Researcher: The target is UDP-N-acetylglucosamine transferase subunit ALG13 from Gamasina.

Target sequence: MAKAGLRTVFVTVGTTQFDDLVTEVTKLETVQLLSGCGYSKIVVQFGSGTIPKIKHRAVSFFDFKSSLENDMRAADLIISHAGAGSILEAVRHRKSKLIVVVNEKLLDNHQLELARAMDSNGYAACTTVEKLAETIQRVQDEVFVPFPEQDKSKFPEVLNNILGWR

Starting minibinder: SSKAAAFDFMMDLDREHRRRVYRIYMRAARRRRRGDGEYDEEEYEREEAEERRMRRRVDRILTQLFLMFLNQ

The two are predicted to dock like this:
């Protein structure tokens, strides 16, 4: 808990836009909350959305990179939209705290189902933009279950069925 | 079928989509800054819309695979 030095938050929306999340994490109140939790650096990847207007020494932004690997590996807290690719990368490259924020404006319930499954298994905290600040506070004392390595022997048949490979 | 590579193949597909979106945005950004007379906003919007549709398909497939793993 009392680790000195640079503790980083990485916020990602993948290749989409989720401006409600970006706006919420860049509110001064949220930046101050994260700073009070011991995070000195907040990196926000806003994708195809609108660039945030806040100017704060601890906060930096970018729209896209060809890879997010270094950003995820550097982070002590990842706040991610509920895209499957982003969640999977977060659990493979960074095993620290993970918050998955569901976009309630999307009509696709598959992302909500995945986010809830990650939460119920103890791999991540699932939340919404409205409850994000509360969730940030809660996860500071929470112990997450390490995400297990995938048993690849079962995936080829499932993947073939889904993709129609024959 | 490719046993150990299937999951990695899906991850590579998602990463390739991310790289394509990155290239589309960076080309548009460069052309706007230079005032390039060859910039075509309608073409950019068509490319972006196509990539958004592909993104949704890839996300659904990865979500289903992920959920099957979690439910074992």
């Amino acid at each position: 808990m009392a680790k000195a030095g640079l503790r980083t938050v990485f916020v990602t929306v993948g290749t989409t836009q989720f401006d409600d999340l970006v706006t919420e994490v860049t509110k001064l109140e949220t930046v101050q909350l994260l700073s009070g939790c011991g995070y000195s650096k907040i990196v926000v990847q806003f994708g195809s959305g609108t660039i945030p207007k806040i100017k704060h020494r601890a906060v930096s932004f970018f729209d896209f990179k060809s890879s997010l690997e270094n950003d995820m590996r550097a982070a002590d807290l990842i706040i991610s939209h509920a895209g499957a690719g982003s969640i999977l990368e977060a659990v493979r490259h960074r095993k620290s705290k993970l918050i998955v924020v569901v976009n309630e404006k999307l009509l696709d319930n598959h992302q909500l189902e995945l986010a809830r499954a990650m939460d119920s298994n103890g791999y991540a905290a699932c939340t919404t933009v409205e409850k994000l600040a509360e969730t940030i506070q809660r996860v500071q004392d929470e112990v997450f279950v390490p995400f297990p390595e995938q048993d690849k022997s079962k995936f080829p048949e499932v993947l073939n069925n889904i993709l129609g490979w024959r | 079928s490719s046993k150990a590579a299937a999951f990695d193949f899906m991850m590579d597909l998602d990463r390739e989509h991310r790289r394509r979106v990155y290239r589309i945005y960076m080309r548009a950004a460069r052309r706007r800054r230079r005032g390039d007379g060859e910039y075509d906003e309608e073409e950019y919007e068509r490319e972006e819309a196509e990539e958004r549709r592909m993104r949704r398909r890839v996300d659904r497939i990865l979500t289903q695979l992920f959920l099957m793993f979690l439910n074992q």

Modeller: All structures and outcomes here are computed predictions, not measurements.

Researcher: The first trial is V21A/E48T/L62F. Binder V21 rests on target T15 and F64, while E48 grazes target S48 and L62 grazes target A84 and G85. Is the variant a poorer binder?

Modeller: No, it is predicted to be equivalent, so the starting design remains the template, our best so far. F62 packs against target A84, G85 and L88, while A21 loses target F64 and T48 makes no lasting contact. Gains and losses may cancel.

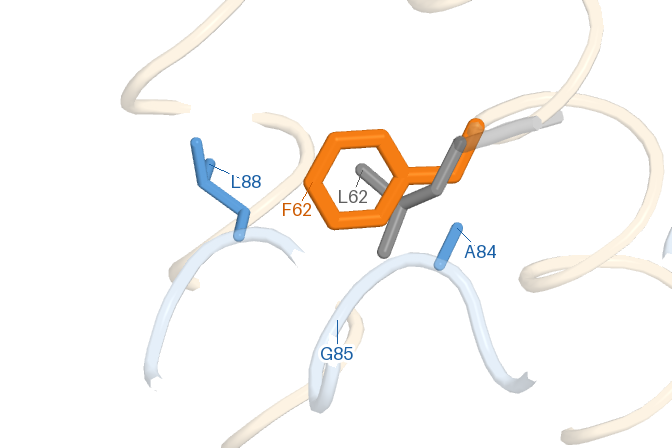
L62F beside target A84, G85 and L88, with the old side chain gray, the new one orange and target residues blue. In every panel, a dashed line is a polar contact in that particular model; only those that persist from model to model count as bonds in the text.

Researcher: Binder R15 forms a salt bridge with target E89 but lies near the positive target R92. Is R15E likely to reinforce the interaction?

Modeller: No, it is likely left as is. E15 has no stable contact, and removing the repulsion perhaps offsets losing the bridge.

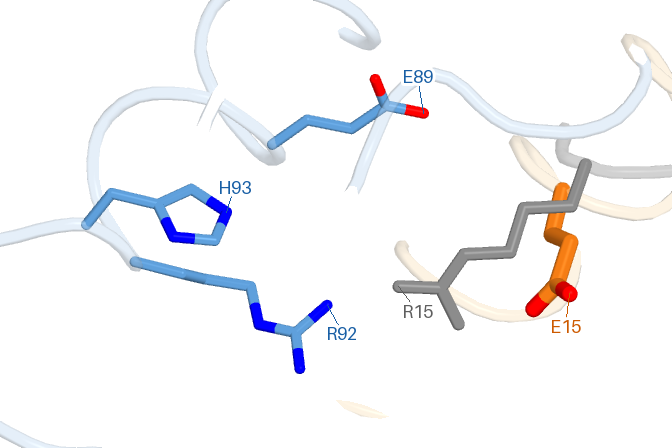
R15E with target E89 and R92.

Researcher: Binder A4 has no steady partner, F7 touches target L88 and F155, and F69 lies against target F147, P148, Q150 and F155. Characterise the outcome of A4S/F7L/F69D.

Modeller: Impaired binding is predicted. S4 stays free, L7 keeps only target L88, and D69 disengages. A carboxylate probably suits that largely nonpolar patch poorly, though no substitution is isolated.

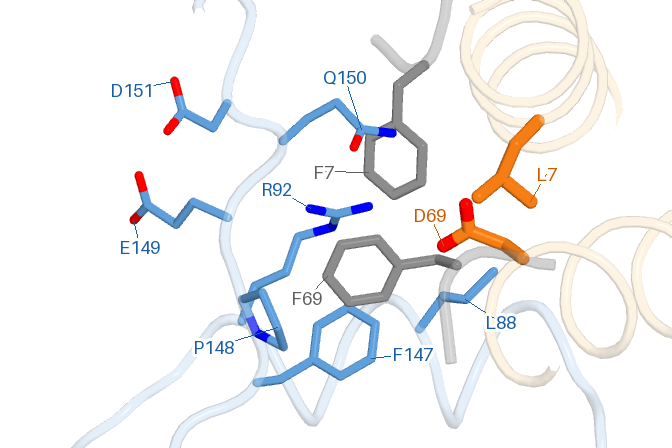
F69D and F7L with target L88, F147, P148 and Q150.

Researcher: Binder F7 touches target L88 and F155, and L65 meets target L159. Estimate whether F7W/L65M improves, impairs or maintains binding.

Modeller: It likely maintains binding. W7 keeps both partners, and M65 moves to target F155, V158 and I162, apparently an even hydrophobic trade.

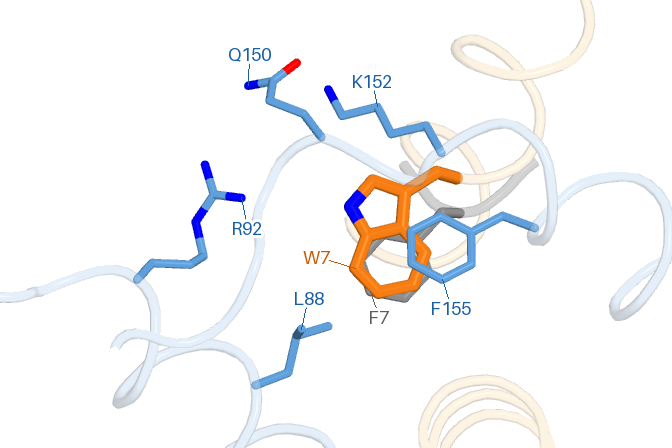
F7W with target L88 and F155.

Researcher: Binder R18 touches target T15 and pairs with target E89, while D59 hydrogen-bonds to the target's A84 backbone and Q111. Does R18L/D59S make the association less stable?

Modeller: Yes, it is modelled as less stable. Both new side chains only brush the target. Losing the salt bridge, the hydrogen bonds or both could be responsible.

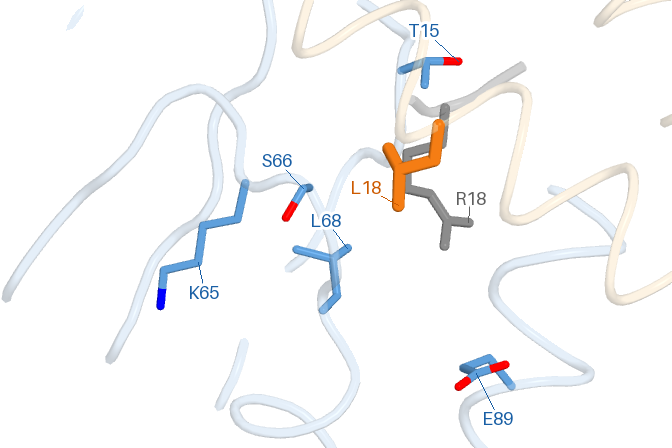
R18L with target T15, S66 and E89.

Researcher: R18S/D59E/F69L changes those same two residues, plus the binder ring lying on target F147, P148, Q150 and F155. Is this a poorer binder than the template?

Modeller: No, it is predicted to be equivalent. S18 hardly reaches target T15 and L69 disengages, but E59 keeps both hydrogen bonds and packs against target G83 and A84. This suggests that the earlier setbacks owe more to D59S and to the charge of F69D than to losing binder R18 or the ring.

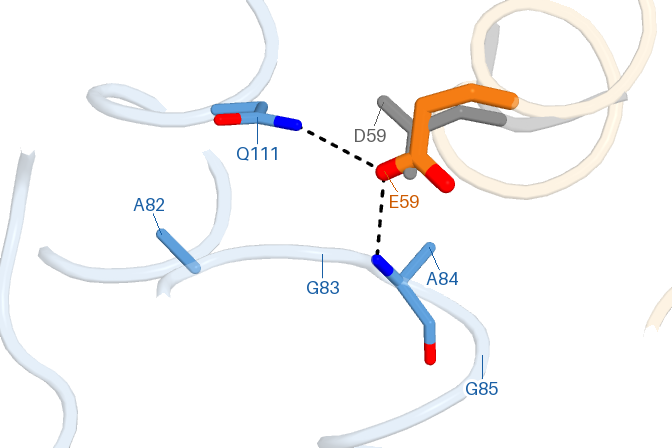
D59E with target G83, A84 and Q111.

Researcher: Binder T63 sits against target H110 and L114. Is T63S likely to reinforce the interaction?

Modeller: No, it is likely unaltered. S63 keeps only target H110, so the threonine methyl seems dispensable.

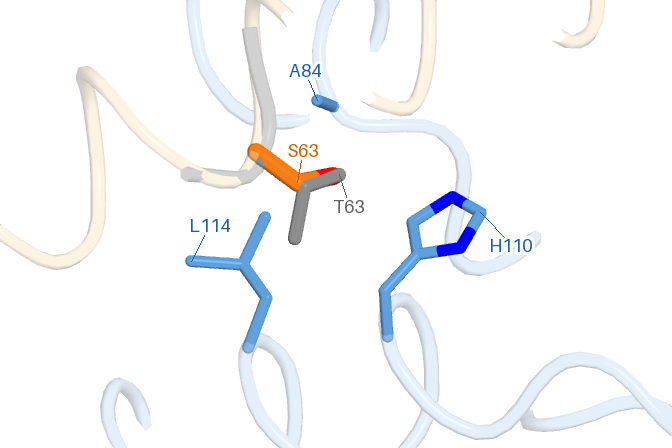
T63S with target H110 and L114.

Researcher: Binder K3 grazes target K152, and F7 rests on target L88 and F155. Characterise the outcome of K3R/F7Y.

Modeller: Predicted binding is unchanged. R3 reaches target S153 and P156, and Y7 trades target L88 for Q150. Binder position 7 appears to accept various aromatic rings.

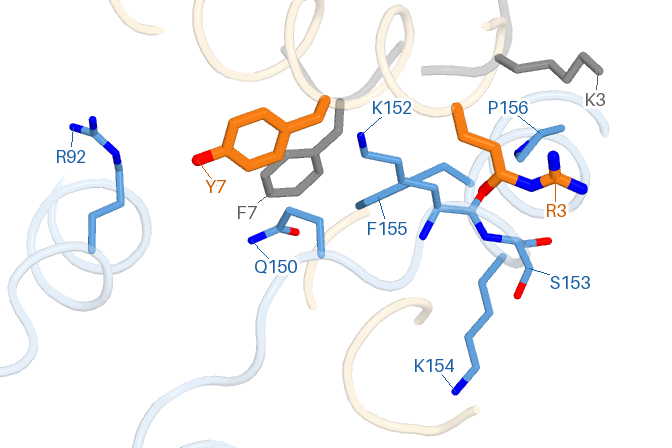
F7Y and K3R with target Q150, S153, F155 and P156.

Researcher: Binder Y25 touches target F64, and F69 covers the patch around target F147. Does Y25K/F69K make the association less stable?

Modeller: Yes, less stable in the prediction. K25 still touches target F64, but K69 retains only target F155. Since the leucine variant holds up, charge of either sign at binder position 69 may be the problem, although Y25K could contribute.

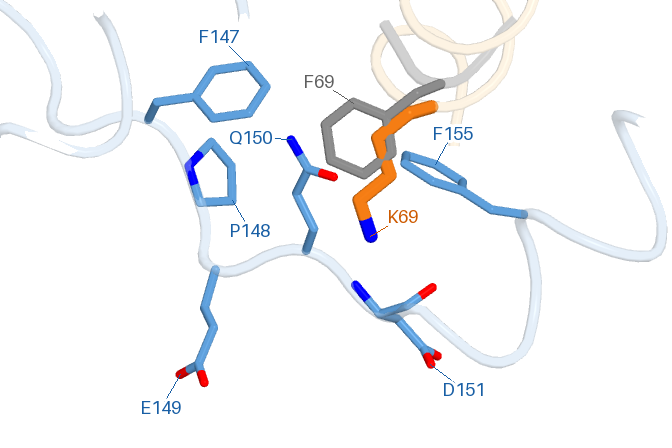
F69K with target F147, P148, Q150 and F155.

Researcher: Binder L62, on the second helix, only skims target A84 and G85. Is the L62I variant a poorer binder?

Modeller: No, it is predicted to be a far better binder and becomes the template. I62 settles against target A84, and on the first helix binder F7, D14 and R18 gain packing with target R92, E89 and S66, respectively. Isoleucine branches close to the backbone, which may seat the helices better than leucine or phenylalanine does.

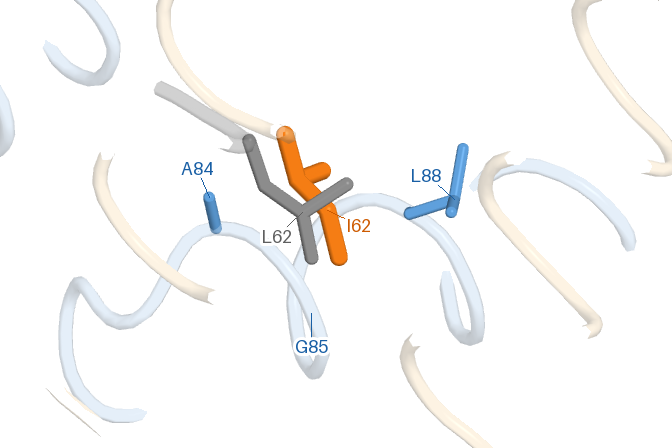
L62I with target A84, G85 and L88.

Researcher: Binder R15 now lies near target R92, H17 hydrogen-bonds to target T15, and Q72 has no steady partner. Is R15E/H17Y/Q72W likely to reinforce the interaction?

Modeller: No, it is likely undermined. E15 is unengaged and Y17 loses the hydrogen bond, although W72 reaches target K154. Binder D14 and R18 also lose packing, so the first helix may sit less snugly.

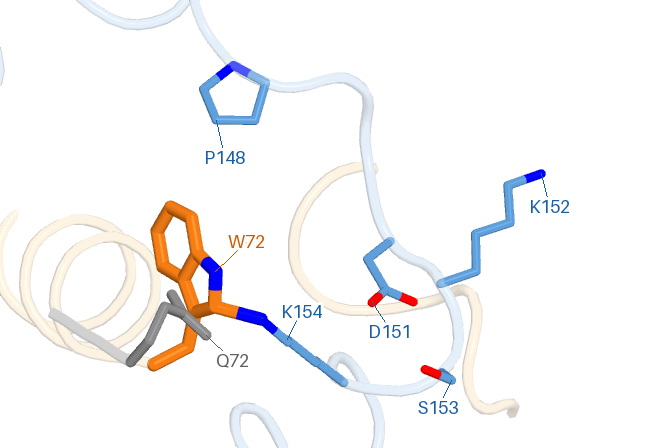
Q72W with target K154 and nearby residues.

Researcher: Binder Y22 lies along target F64, K65 and S66, and L67 meets target E113 and L114. Estimate the effect of Y22F/L67F.

Modeller: It likely impairs binding. F22 keeps its partners and F67 adds target A117, but binder D59 loses its hydrogen bond to target A84. The bulkier F67 may nudge the second helix.

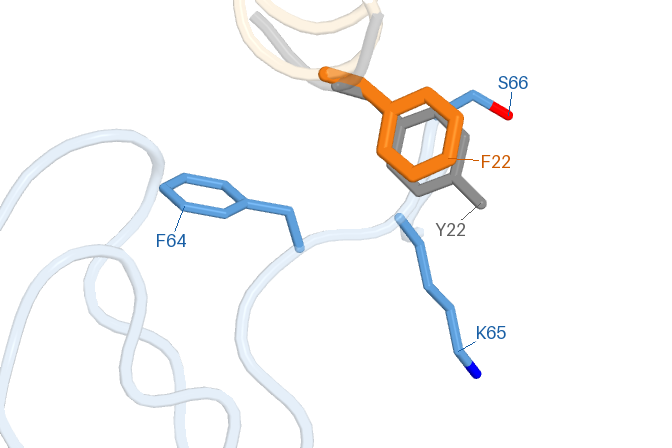
Y22F with target F64, K65 and S66.

Researcher: Binder D14 touches target G85 and the likewise negative E89, and Y25 rests on target F64. Does D14F/Y25R make the association less stable?

Modeller: No, it is modelled as more stable, and both substitutions join the template. F14 and R25 keep those partners, while binder R15 gains a salt bridge to target E69 and binder R19 reaches target S66. Replacing a repelled acid with a nonpolar ring plausibly helps, but the two effects cannot be separated.

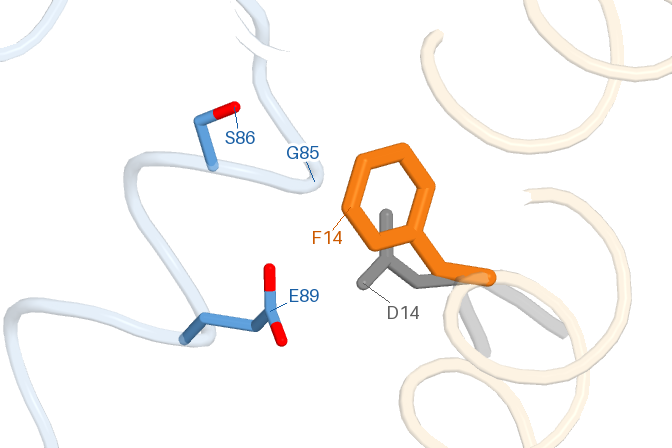
D14F with target G85, S86 and E89.

Researcher: Binder A4 is free, F7 touches target L88 and Q150, and L70 meets target A117, N121 and Y123. Characterise the outcome of A4L/F7L/L70F.

Modeller: Improved binding is predicted, and all three enter the template. L4 reaches target F147 and Q150, L7 contacts target L88 and F147, and F70 adds target M118. Together they probably cover this hydrophobic surface more fully.

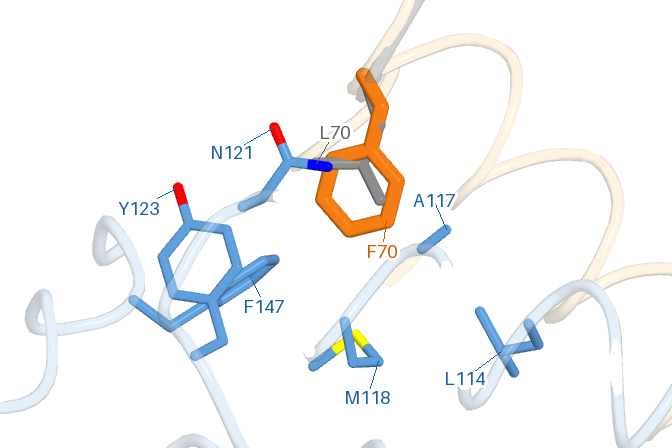
L70F with target A117, M118, N121 and Y123.

Researcher: Binder D59 now touches target A84 and hydrogen-bonds to the target's G85 backbone. Estimate the effect of D59E alone.

Modeller: It likely maintains binding, so the template keeps aspartate. E59 bonds to the backbone of both target A84 and G85. Either acid probably suits the exposed amides at the start of that helix.

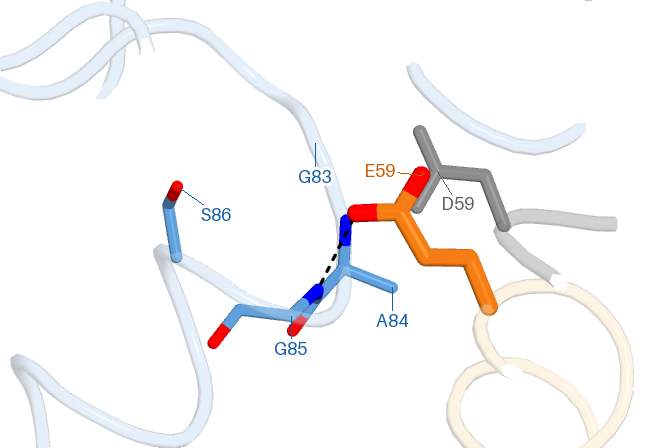
D59E with target G83, A84 and G85.

Researcher: Binder L67 now touches only target E113. Does L67F alone give a poorer binder?

Modeller: Yes, a poorer one is predicted. F67 adds target L114 and A117, yet binder L4, M11 and F14 each lose a contact. The ring may disturb the wider fit, which could also explain the Y22F/L67F result.

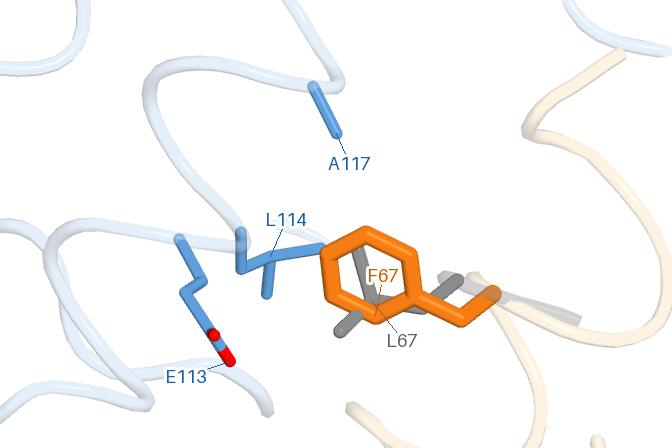
L67F with target E113, L114 and A117.

Researcher: Binder R19 touches target S66, Y22 spans target F64 to S66, and F70 sits on target A117, M118, N121 and Y123. Is R19E/Y22A/F70Y likely to reinforce the interaction?

Modeller: No, it is predicted to be severely undermined, and the binder shifts position. E19 disengages, A22 keeps only target S66, and Y70 moves to target F147 and P148. Binder R15 loses both salt bridges. The missing ring, reversed charge and added hydroxyl could each contribute.

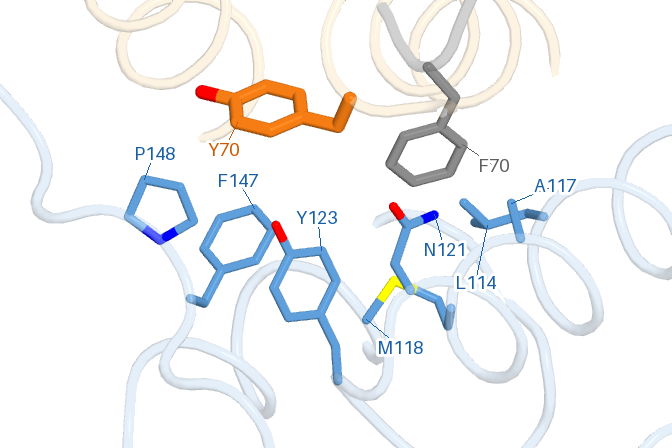
F70Y with target M118, Y123, F147 and P148.

Researcher: Binder M11 touches target L88, E89 and R92, H17 hydrogen-bonds to target T15, and I61 is unengaged. Does M11L/H17N/I61A make the association less stable?

Modeller: No, predicted stability is about the same, and the template stands. L11 keeps target L88 and E89, while N17 and A61 make no lasting contact, so the histidine's bond seems dispensable.

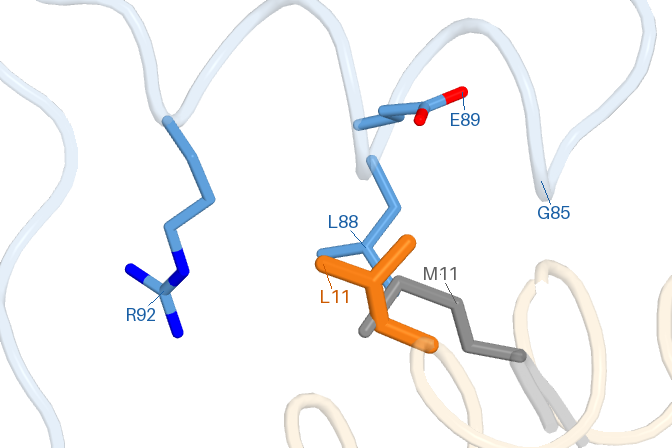
M11L with target L88, E89 and R92.

Researcher: Which design is best overall?

Modeller: The one carrying A4L/F7L/D14F/Y25R/L62I/L70F, predicted to bind far better than the start, with a confidently modelled interface.

Final sequence: SSKLAALDFMMDLFREHRRRVYRIRMRAARRRRRGDGEYDEEEYEREEAEERRMRRRVDRIITQLFLMFFNQ

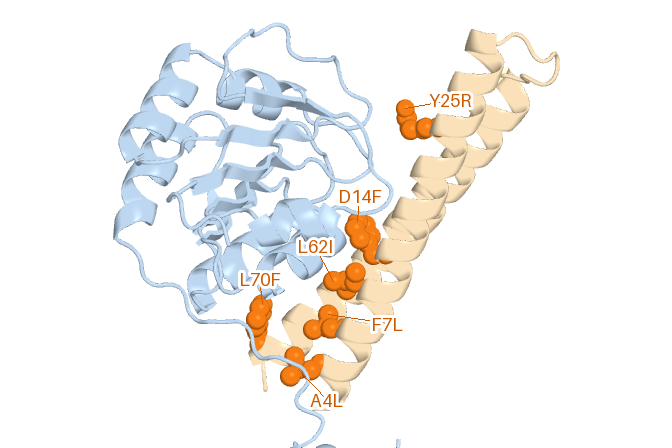
The final complex, with the target pale blue, the binder pale orange and side chains that differ from the start as orange spheres.

Researcher: What does this target want from a binder?

Modeller: The predictions most clearly favor isoleucine at binder position 62, against target A84 and L88, alongside an acid at 59 that bonds to the target backbone. They favor hydrophobic side chains at binder 4, 7, 11, 66, 69 and 70 over the surface around target L88, M118 and F147, though that evidence comes from combined substitutions and F66 is never varied.

In the favored design, binder F14, R15 and R18 surround target E89, binder D8 pairs with target R92, and binder Y22 and R25 cover target F64. The predictions argue against phenylalanine at binder 67 and, less certainly, against charge at 69, an acid at 14 and serine at 59. They strongly disfavor R19E/Y22A/F70Y as a set.